# Mutational analysis of a minibinder designed against L-serine ammonia-lyase

Target, L-serine ammonia-lyase from Dikarya: MAVPIQPPSPPASGTTSPKQQHAQPWITTPLKESAALSKAAGCRIFLKLENLQPSGSFKSRGIGHYILRRLAALPPSTRPHIFSSSGGNAGLAAVHASTALGLPATVCVPLSTKPLMISKLHAAGALDVVAHGAAWAEADAHLREVIIKEHEAKGGVAIYTPPFDHPDIWTGNSTVVKEVAAQMQESGDGAPDVLICSVGGGGLLNGVMEGLDSLDLSSSVDVLAVETAGAESLAASMSAGSLISLPKITSQATSLGAVRVASKAFEYATREGSRVRSFVLPDAEAAMGCWRLADDERLMVELACGVNVALCYDGRLEKALGRKVRPEEKVVVVLCGGSNVTAEMLHQWREEFGWIEKGMPETGGKVPSEVVKPVV

Starting minibinder, 64 residues: MPSPVFILMAEDLEQFIKDAIKSDLENKAKYEAMLAELAEIRAAGDSKRLNELMTRFYILMGFN

In silico complex, binder last:
């Protein structure tokens, strides 16, 4: 007699349908106190190592949670196909999450997408990567109107991961702060005094603030919201007193390249009693943040993450806080990671921007570190 | 009758249009018209019109 196709026996009492309760597609990342960055900053610097996420960035949290929520809303036997139009960290997060869940993923990107990112999407296990159209909107429309439509015509089920931040993405991102709080409590360090995170579309900031609110820490923890010049949509909106769009993105930190920050991020930054402080640094500082981190900690991250690290050097943290730092002050850098970086790029950035760490003026006309200040 | 992806996309789009009404006052009337159009699309279960509206919305938001 062949082995029956009966479901396995239920586990011990308290668990009845475990197949719907997959392990989360992101990991709990280390929180590491950095001796080198602490010395540079004059206080205690903790790195939350989101560069170790399966996708190489914090995006594993939000995108993974979004997918899990959609999967839970489907009939239990359904095996959906995951679809993304992102050629960046969000697309990698969707592919890595789908691989962890045993689901196929297809990504449709514009023809301009860097070969590095296409290569990483394939290496992550994407079933297909389709290049279509001159601009993102054309690739995304092709994904929805052709690829998803054809999948459904064959009787398939689809999960479309949207290009916008979403409350389910923010909830996933909030787990980074919940982990930080638990990790610092476990080590006997208490609560953080400052959190540093970069802002593109605002999804990480929204997650950080949701997490802090849920822990009753938002009234006691300063949040430094860091952007690069040419992608400073939050700072521009705060300066204008209303949510506005940048006319274009000119920063090389493309992962921060949202022309308008999420309305919820602006709300967090401007609400009564907010401890969110906006800061803008040039690309040169972001690039040298990437280089100095690699040299000091043996960690490789992209420009959107390096801009956070730059605050730990050359007195920038005190400028951002508007006060001296105490040696015992506990500052957490959300080391957001990112896959748009290679060792060759680090070398090139050091050659081009190394004058920053030597204190020499920029010979190419760029303004060194002078842009570090809060936006009120 | 509408597929799961239609339902989820329409829900997400509704939220994004409502957010845009609050945040992009120069185009508020256009977004309000899109929100009304979306209600008709959802009632009809019209996937083609949903995708066309999504593309128009993304372009109005500056994503192209």
């Amino acid at each position: 007699m062949a082995v029956p196709i009966q479901p396995p026996s239920p586990p011990a009492s308290g668990t009845t349908s475990p197949k719907q309760q997959h392990a989360q597609p992101w990991i709990t990342t280390p929180l590491k106190e950095s001796a080198a960055l602490s010395k540079a900053a004059g206080c205690r610097i903790f790195l939350k190592l989101e560069n170790l996420q399966p996708s190489g960035s914090f995006k594993s949290r939000g995108i993974g949670h979004y997918i899990l929520r959609r999967l839970a809303a489907l009939p239990p036997s359904t095996r959906p196909h995951i679809f993304s139009s992102s050629g960046g960290n969000a697309g990698l997060a969707a592919v890595h999450a789908s691989t962890a869940l045993g689901l196929p993923a297809t990504v449709c990107v514009p023809l301009s997408t860097k070969p590095l990112m296409i290569s990483k999407l394939h290496a992550a296990g994407a079933l297909d990567v389709v290049a279509h159209g001159a601009a993102w909107a054309e690739a995304d429309a092709h994904l929805r109107e052709v690829i998803i439509k054809e999948h459904e015509a064959k009787g398939g089920v689809a999960i479309y991961t949207p290009p916008f931040d979403h409350p389910d993405i923010w909830t996933g991102n909030s787990t980074v702060v919940k982990e930080v709080a638990a990790q610092m409590q476990e080590s006997g360090d208490g609560a953080p005094d400052v959190l540093i995170c970069s802002v593109g579309g605002g999804g990480l900031l929204n997650g950080v603030m949701e997490g802090l609110d849920s822990l009753d820490l938002s009234s006691s923890v300063d949040v430094l919201a860091v952007e690069t010049a040419g992608a400073e949509s939050l700072a521009a909106s705060m300066s204008a007193g209303s949510l506005i769009s940048l006319p274009k993105i000119t920063s090389q930190a493309t992962s921060l390249g949202a022309v308008r920050v999420a309305s919820k991020a602006f709300e967090y930054a401007t609400r009564e009693g907010s401890r969110v402080r906006s800061f803008v640094l040039p690309d040169a500082e972001a690039a040298m943040g990437c280089w100095r981190l690699a040299d000091d900690e043996r960690l490789m991250v992209e420009l959107a993450c390096g801009v956070n690290v730059a605050l730990c050097y050359d007195g920038r943290l005190e400028k951002a806080l508007g006060r001296k730092v105490r040696p015992e002050e506990k500052v957490v850098v959300v080391l957001c990671g990112g896959s748009n970086v290679t060792a060759e790029m680090l070398h090139q950035w050091r050659e081009e921007f190394g004058w920053i760490e030597k204190g020499m003026p920029e010979t190419g006309g760029k303004v060194p570190s002078e842009v570090v200040k809060p936006v009120v | 009758m509408p597929s799961p992806v239609f339902i989820l996309m329409a829900e997400d789009l509704e939220q994004f249009i409502k957010d845009a009404i609050k945040s992009d006052l120069e185009n508020k009337a256009k977004y309000e018209a899109m929100l009304a159009e979306l209600a008709e699309i959802r009632a009809a279960g019209d996937s083609k019109r949903l995708n066309e509206l999504m593309t128009r919305f993304y372009i109005l938001m500056g994503f192209n």

The modelled site combined an aromatic surface (target Trp136, Tyr160 and Phe164) with charged residues, including target Arg70, Arg144, Glu152 and Arg260. The binder approached it mainly through helices 1 and 3. Binder Met9, Phe16, Met54, Phe57, Tyr58 and Phe63 packed against the aromatic surface, while binder Asp12 and Asp24 formed salt bridges with target Arg70 and Arg260, respectively.

All structures and outcomes described here were computed, not measured. Mutations refer to the binder, and each variant was compared with the parent sequence, meaning the best design up to that point.

## Tyr31Glu

Binder Tyr31, in helix 2, made only marginal contact with target Arg260. The glutamate variant ranked lower and was not retained. It could not be placed reliably on the target, and so faint an original contact does not explain the decline.

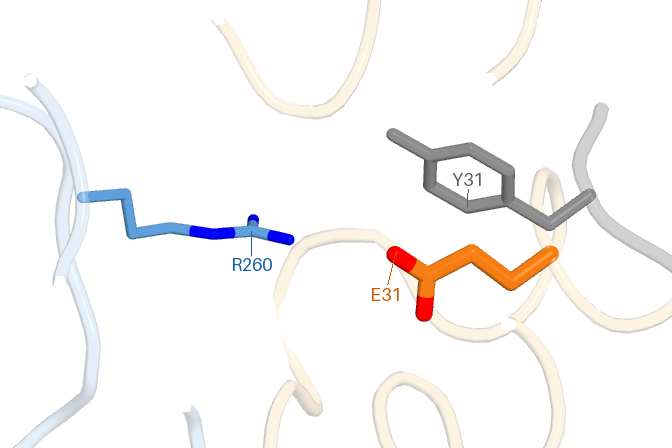
Tyr31Glu is shown with target Arg260, with the old side chain in gray, the new one in orange and the target in blue. Each close-up shows one of several predicted models, with close polar atoms joined by dashes; the text counts only contacts that most of the models share.

## Asn64Trp

The binder's C-terminal residue, Asn64, grazed target Ala135 and Ala137. Tryptophan was computed to be strongly unfavorable, and the parent sequence was kept. No dependable pose emerged, possibly because a bulky indole is hard to accommodate close to the target backbone.

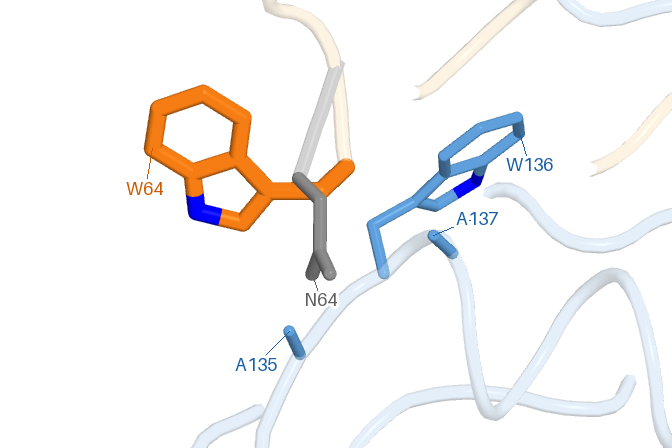
Asn64Trp is superimposed on the parent pose beside target Ala135, Trp136 and Ala137.

## Pro4Val/Met9Leu

In binder helix 1, Pro4 lightly touched target Leu74, and Met9 packed against target Arg144 and Tyr160. The double variant was a much poorer predicted binder and was set aside. Its placement was uncertain. Branched leucine may lack the reach of methionine, or removing proline may alter the start of the helix, but the effects were not separated.

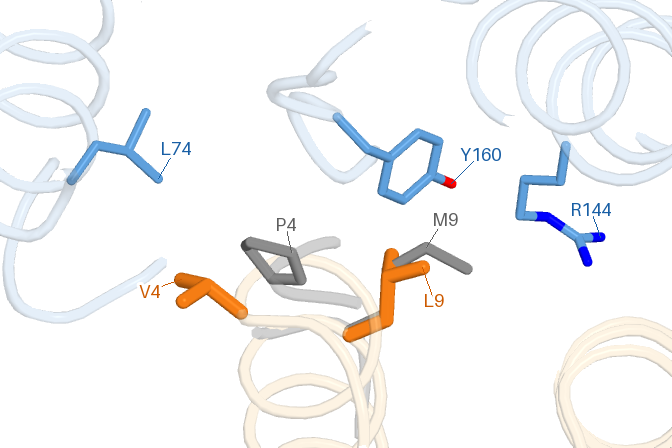
Pro4Val/Met9Leu is overlaid on the parent pose with target Leu74, Arg144 and Tyr160.

## Tyr58Leu

Binder Tyr58, in helix 3, lay against target Trp136, Pro163 and Phe164 and hydrogen-bonded to target Tyr160. Leucine ranked lower, so tyrosine stayed. The complex was poorly defined. Leucine is hydrophobic but has neither a ring nor a hydroxyl, which suggested that hydrophobicity alone was insufficient here.

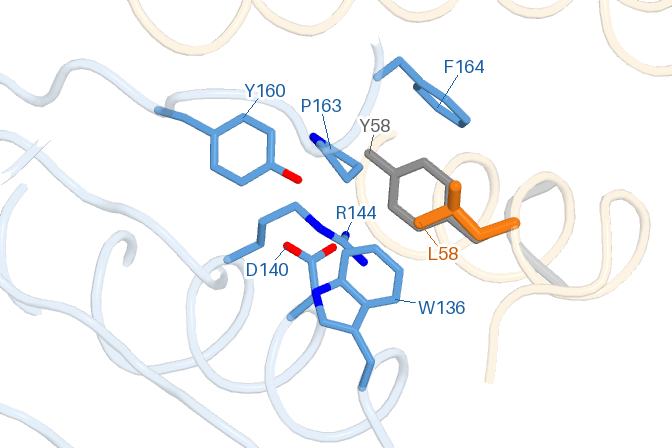
Tyr58Leu is placed on the parent pose among target Trp136, Tyr160, Pro163 and Phe164.

## Phe16Tyr/Asp24Ser

Binder Phe16, in helix 1, rested on target Pro162 and Phe164, while Asp24 in the following binder loop paired with target Arg260. Together the mutations were computed to be highly unfavorable, and neither was kept. The prediction gave no reliable arrangement. Loss of the salt bridge, burial of a new hydroxyl, or both could have been responsible.

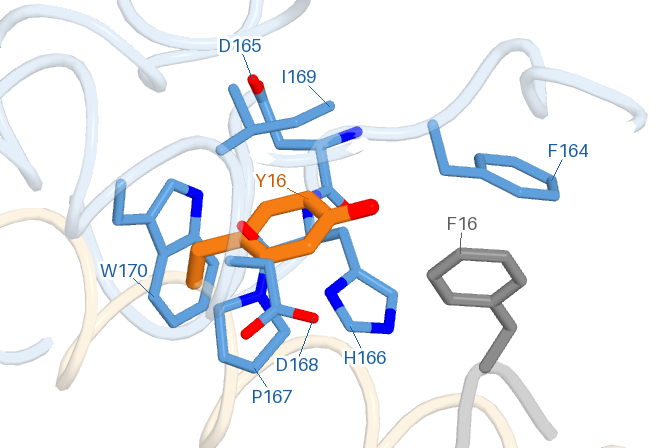
Phe16Tyr is superimposed on the parent pose near the target segment from Phe164 to Trp170.

## Thr55Ile

From binder helix 3, Thr55 formed a hydrogen bond with target Arg144. The isoleucine variant ranked far below the parent sequence and was dropped. It had no well-defined pose. Isoleucine preserves the β-branching of threonine but is larger and has no hydroxyl, so it probably made a poor partner for the arginine's guanidinium group.

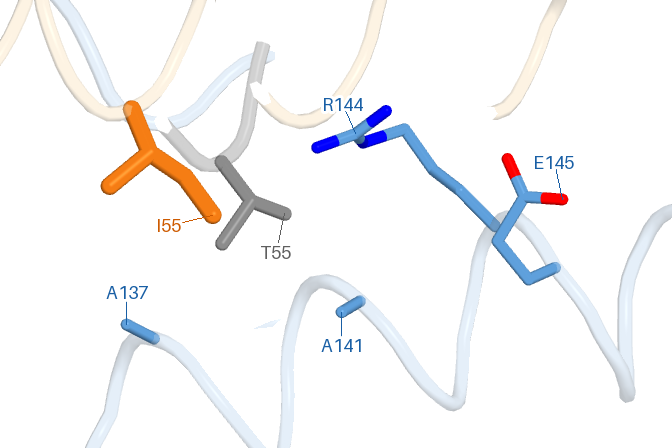
Thr55Ile is shown with target Ala137, Ala141, Arg144 and Glu145.

## Asn51Phe

Binder Asn51, also in helix 3, made backbone and side-chain hydrogen bonds with target Arg144 and packed against target Glu145. Phenylalanine gave a far poorer predicted binder, leaving the parent sequence unchanged. New contacts could not be assigned with confidence. A nonpolar ring presumably could not replace the amide's hydrogen bonding in these charged surroundings.

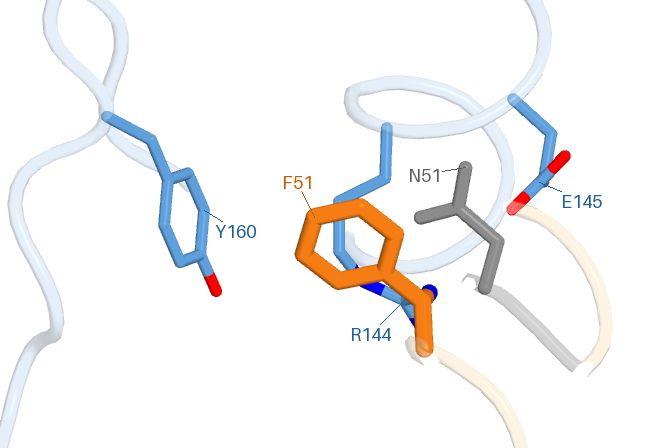
Asn51Phe appears beside target Arg144, Glu145 and Tyr160.

## Gln15Trp

Binder Gln15, in helix 1, had no persistent contact with the target. The tryptophan variant ranked far higher and became the parent sequence.

Its indole packed against target His166, Pro167 and Trp170. Elsewhere, binder Asp19 gained a hydrogen bond to target Ser263, and binder Asn51 gained packing against target Arg144. Proline and aromatic side chains are good partners for a broad, flat ring, so the gain likely came from covering a surface that glutamine had left unused.

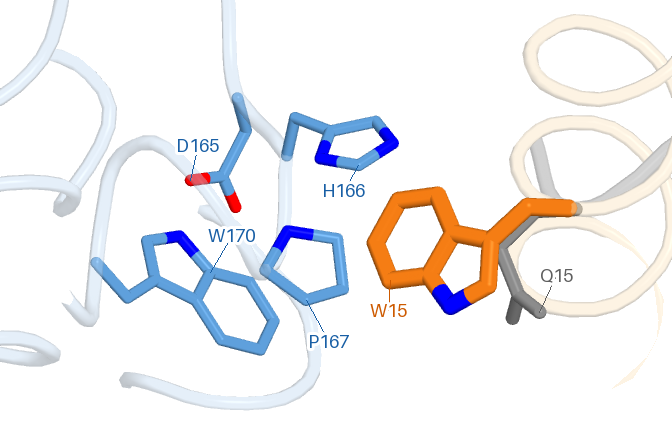
Gln15Trp is shown with target Asp165, His166, Pro167 and Trp170.

## Met61Ile/Asn64Phe

In the new parent sequence, Met61 of binder helix 3 skimmed target Arg260, and the backbone of binder Asn64 hydrogen-bonded to that of target Trp136 and Ala137. The pair of mutations was computed to be strongly unfavorable and was not carried forward.

Binder Ile61 made no lasting contact, while Phe64 packed against the same target residues as Asn64 had bonded to, without the hydrogen bonds. Together with Asn64Trp, this suggested that aromatic residues suited the terminus poorly, although Ile61 may have contributed.

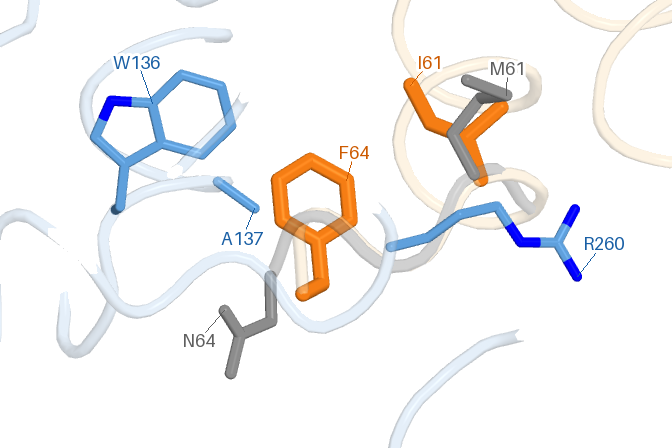
Met61Ile/Asn64Phe is drawn with target Trp136, Ala137 and Arg260.

## Val5Ser

Near the start of binder helix 1, Val5 contacted target Ala158. Serine left the ranking essentially unchanged, and valine was retained. Binder Ser5 kept that contact and added a hydrogen bond to target Glu152, while binder Phe16 reached target His166. The new bond may only have repaid the cost of taking polar groups out of water.

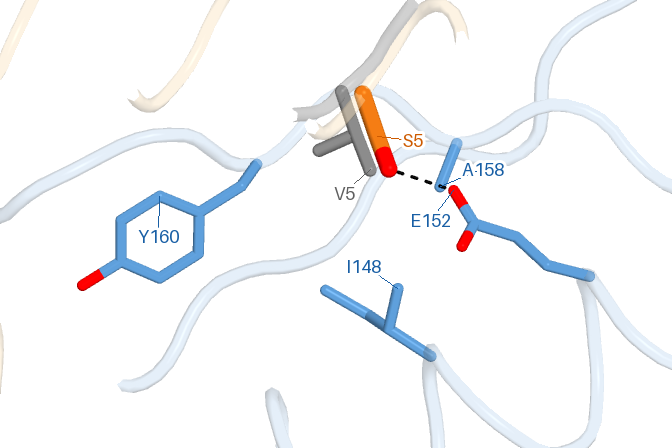
Val5Ser is shown with target Ile148, Glu152, Ala158 and Tyr160.

## Tyr58Arg

In this parent sequence, binder Tyr58 packed against target Trp136 and hydrogen-bonded to target Tyr160. Arginine ranked much lower and was discarded. No trustworthy pose was obtained. A positive charge near target Arg144 may have added to the cost of losing the phenolic ring, a loss shared with Tyr58Leu.

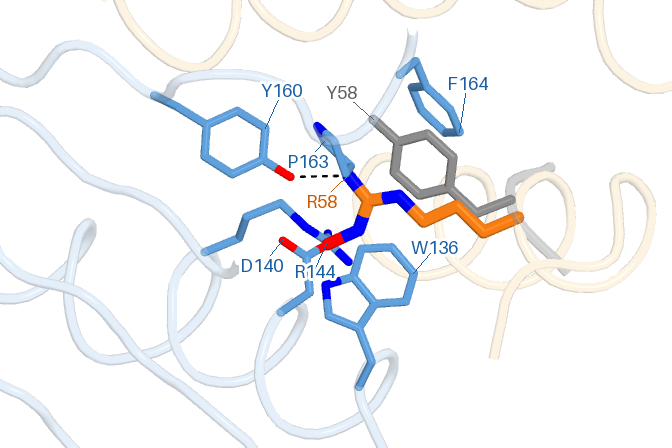
Tyr58Arg appears among target Trp136, Asp140, Arg144, Tyr160 and Phe164.

## Val5Phe/Asn51Trp

Binder Val5 touched target Ala158, and binder Asn51 engaged target Arg144 and Glu145. With both replaced, the design was a much poorer predicted binder, and the parent sequence stood.

Binder Phe5 spread across target Ile148, Glu152, Ala158 and Tyr160. Binder Trp51 preserved the packing and the backbone hydrogen bond to target Arg144 but lost the side-chain bond. That loss was a plausible cause given Asn51Phe, though crowding at position 5 could not be excluded.

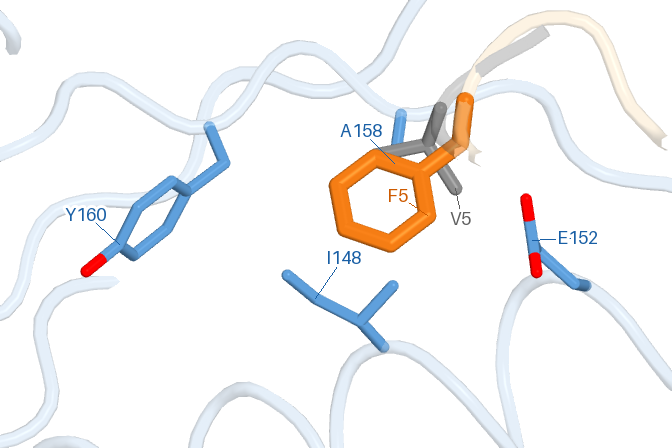
Val5Phe is drawn with target Ile148, Glu152, Ala158 and Tyr160.

## Asn64Glu

Binder Asn64 met target Trp136 and Ala137 through backbone hydrogen bonds. Glutamate was computed to be roughly neutral and was not adopted. The bond to target Ala137 persisted, and binder Phe16 again contacted target His166. An interaction made through the backbone may explain why another polar side chain was tolerated.

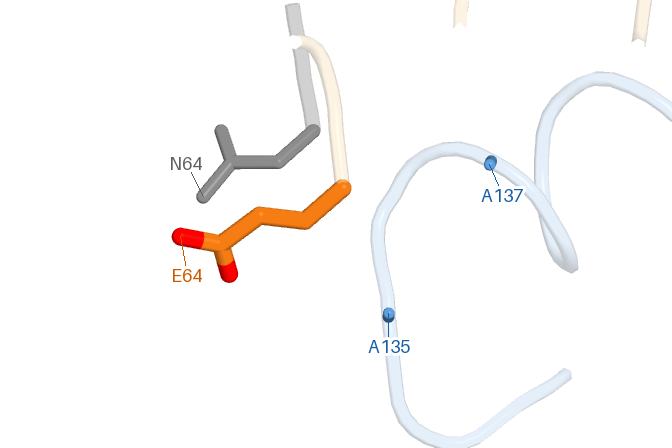
Asn64Glu is shown beside target Ala135 and Ala137.

## Met9Gln/Asp24Glu

Binder Met9 lay against target Arg144 and Tyr160, and binder Asp24 formed the salt bridge to target Arg260. This variant ranked far lower, so both original residues remained.

Binder Gln9 only brushed target Tyr160, and Glu24 scarcely met target Arg260 despite keeping the negative charge. Greater polarity at position 9 and extra length at position 24 were both plausible causes, but neither was tested alone.

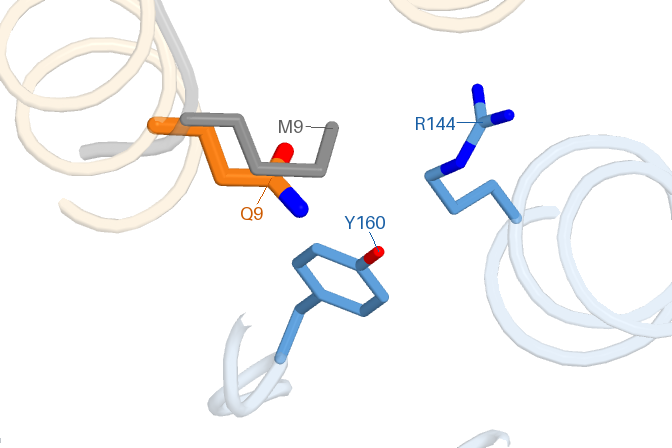
Met9Gln appears with target Arg144 and Tyr160.

## Asn51Asp/Met61Asp

In binder helix 3, Asn51 hydrogen-bonded to target Arg144, and Met61 made glancing contact with target Arg260. The aspartates were computed to be highly unfavorable as a pair and were not kept.

Binder Asp51 nevertheless formed salt bridges with target Arg144 and Lys149, as did binder Asp61 with target Arg260. These contacts did not explain the result. The cost of desolvating carboxylates, or repulsion from target Glu145, may have outweighed them.

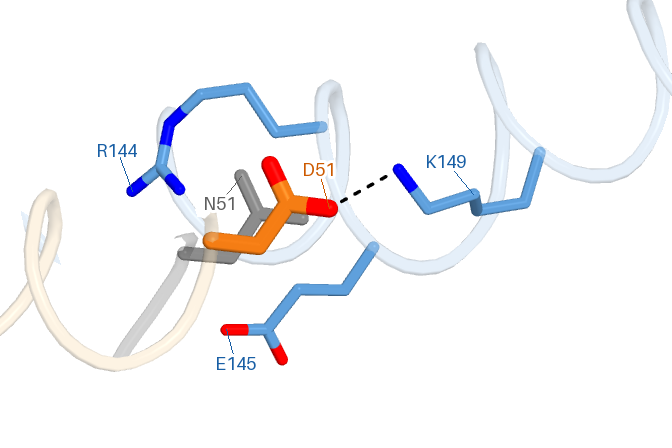
Asn51Asp is shown with target Arg144, Glu145 and Lys149.

## Ser3Thr/Val5Ala

Ser3, in the binder's N-terminal loop, hydrogen-bonded to target Glu152, and binder Val5 rested on target Ala158. The double variant was a better predicted binder and replaced the parent sequence.

Binder Thr3 kept the hydrogen bond and added packing against Glu152, while Ala5 still contacted Ala158. Binder Pro4 gained contact with target Val157, so the N-terminus may have settled more closely, although neither mutation could be credited alone. Binder Phe16 also touched target His166, but that contact had appeared in variants that did not improve.

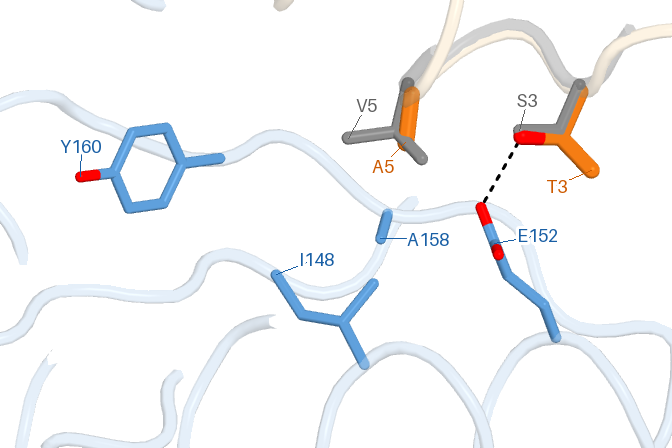
Ser3Thr/Val5Ala is drawn with target Ile148, Glu152, Ala158 and Tyr160.

## Resulting design and site preferences

The highest-ranked design carried Ser3Thr/Val5Ala/Gln15Trp. It ranked far above the starting minibinder, and its interface was predicted with confidence.

Final sequence: MPTPAFILMAEDLEWFIKDAIKSDLENKAKYEAMLAELAEIRAAGDSKRLNELMTRFYILMGFN

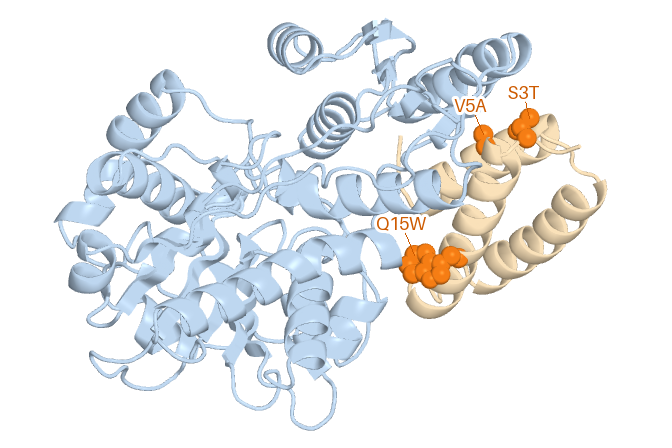
The whole final complex is shown with the target in pale blue, the binder in pale orange and the side chains that differ from the start as orange spheres.

The predictions favored a hydrophobic, largely aromatic center. The clearest gain came from tryptophan at binder position 15, facing target His166, Pro167 and Trp170. Tyrosine was preferred over leucine or arginine at binder position 58, beside target Trp136 and Tyr160. Binder Met9, Phe16, Met54 and Phe63 completed this surface, although none was varied alone.

Around the center, the predictions favored compact polar side chains facing the target's arginines, especially neutral Asn51 and Thr55 at target Arg144. Binder Asp12 and Asp24 paired with target Arg70 and Arg260, but their individual contributions were not tested. At the binder's ends, Thr3 and Ala5 were favored together, and position 64 accepted asparagine or glutamate.

The predictions disfavored aromatic residues at binder positions 51 and 64, isoleucine at 55, and the combination of aspartates at 51 and 61. Overall, they favored covering unused nonpolar surface while preserving the existing hydrogen bonds to target Arg144.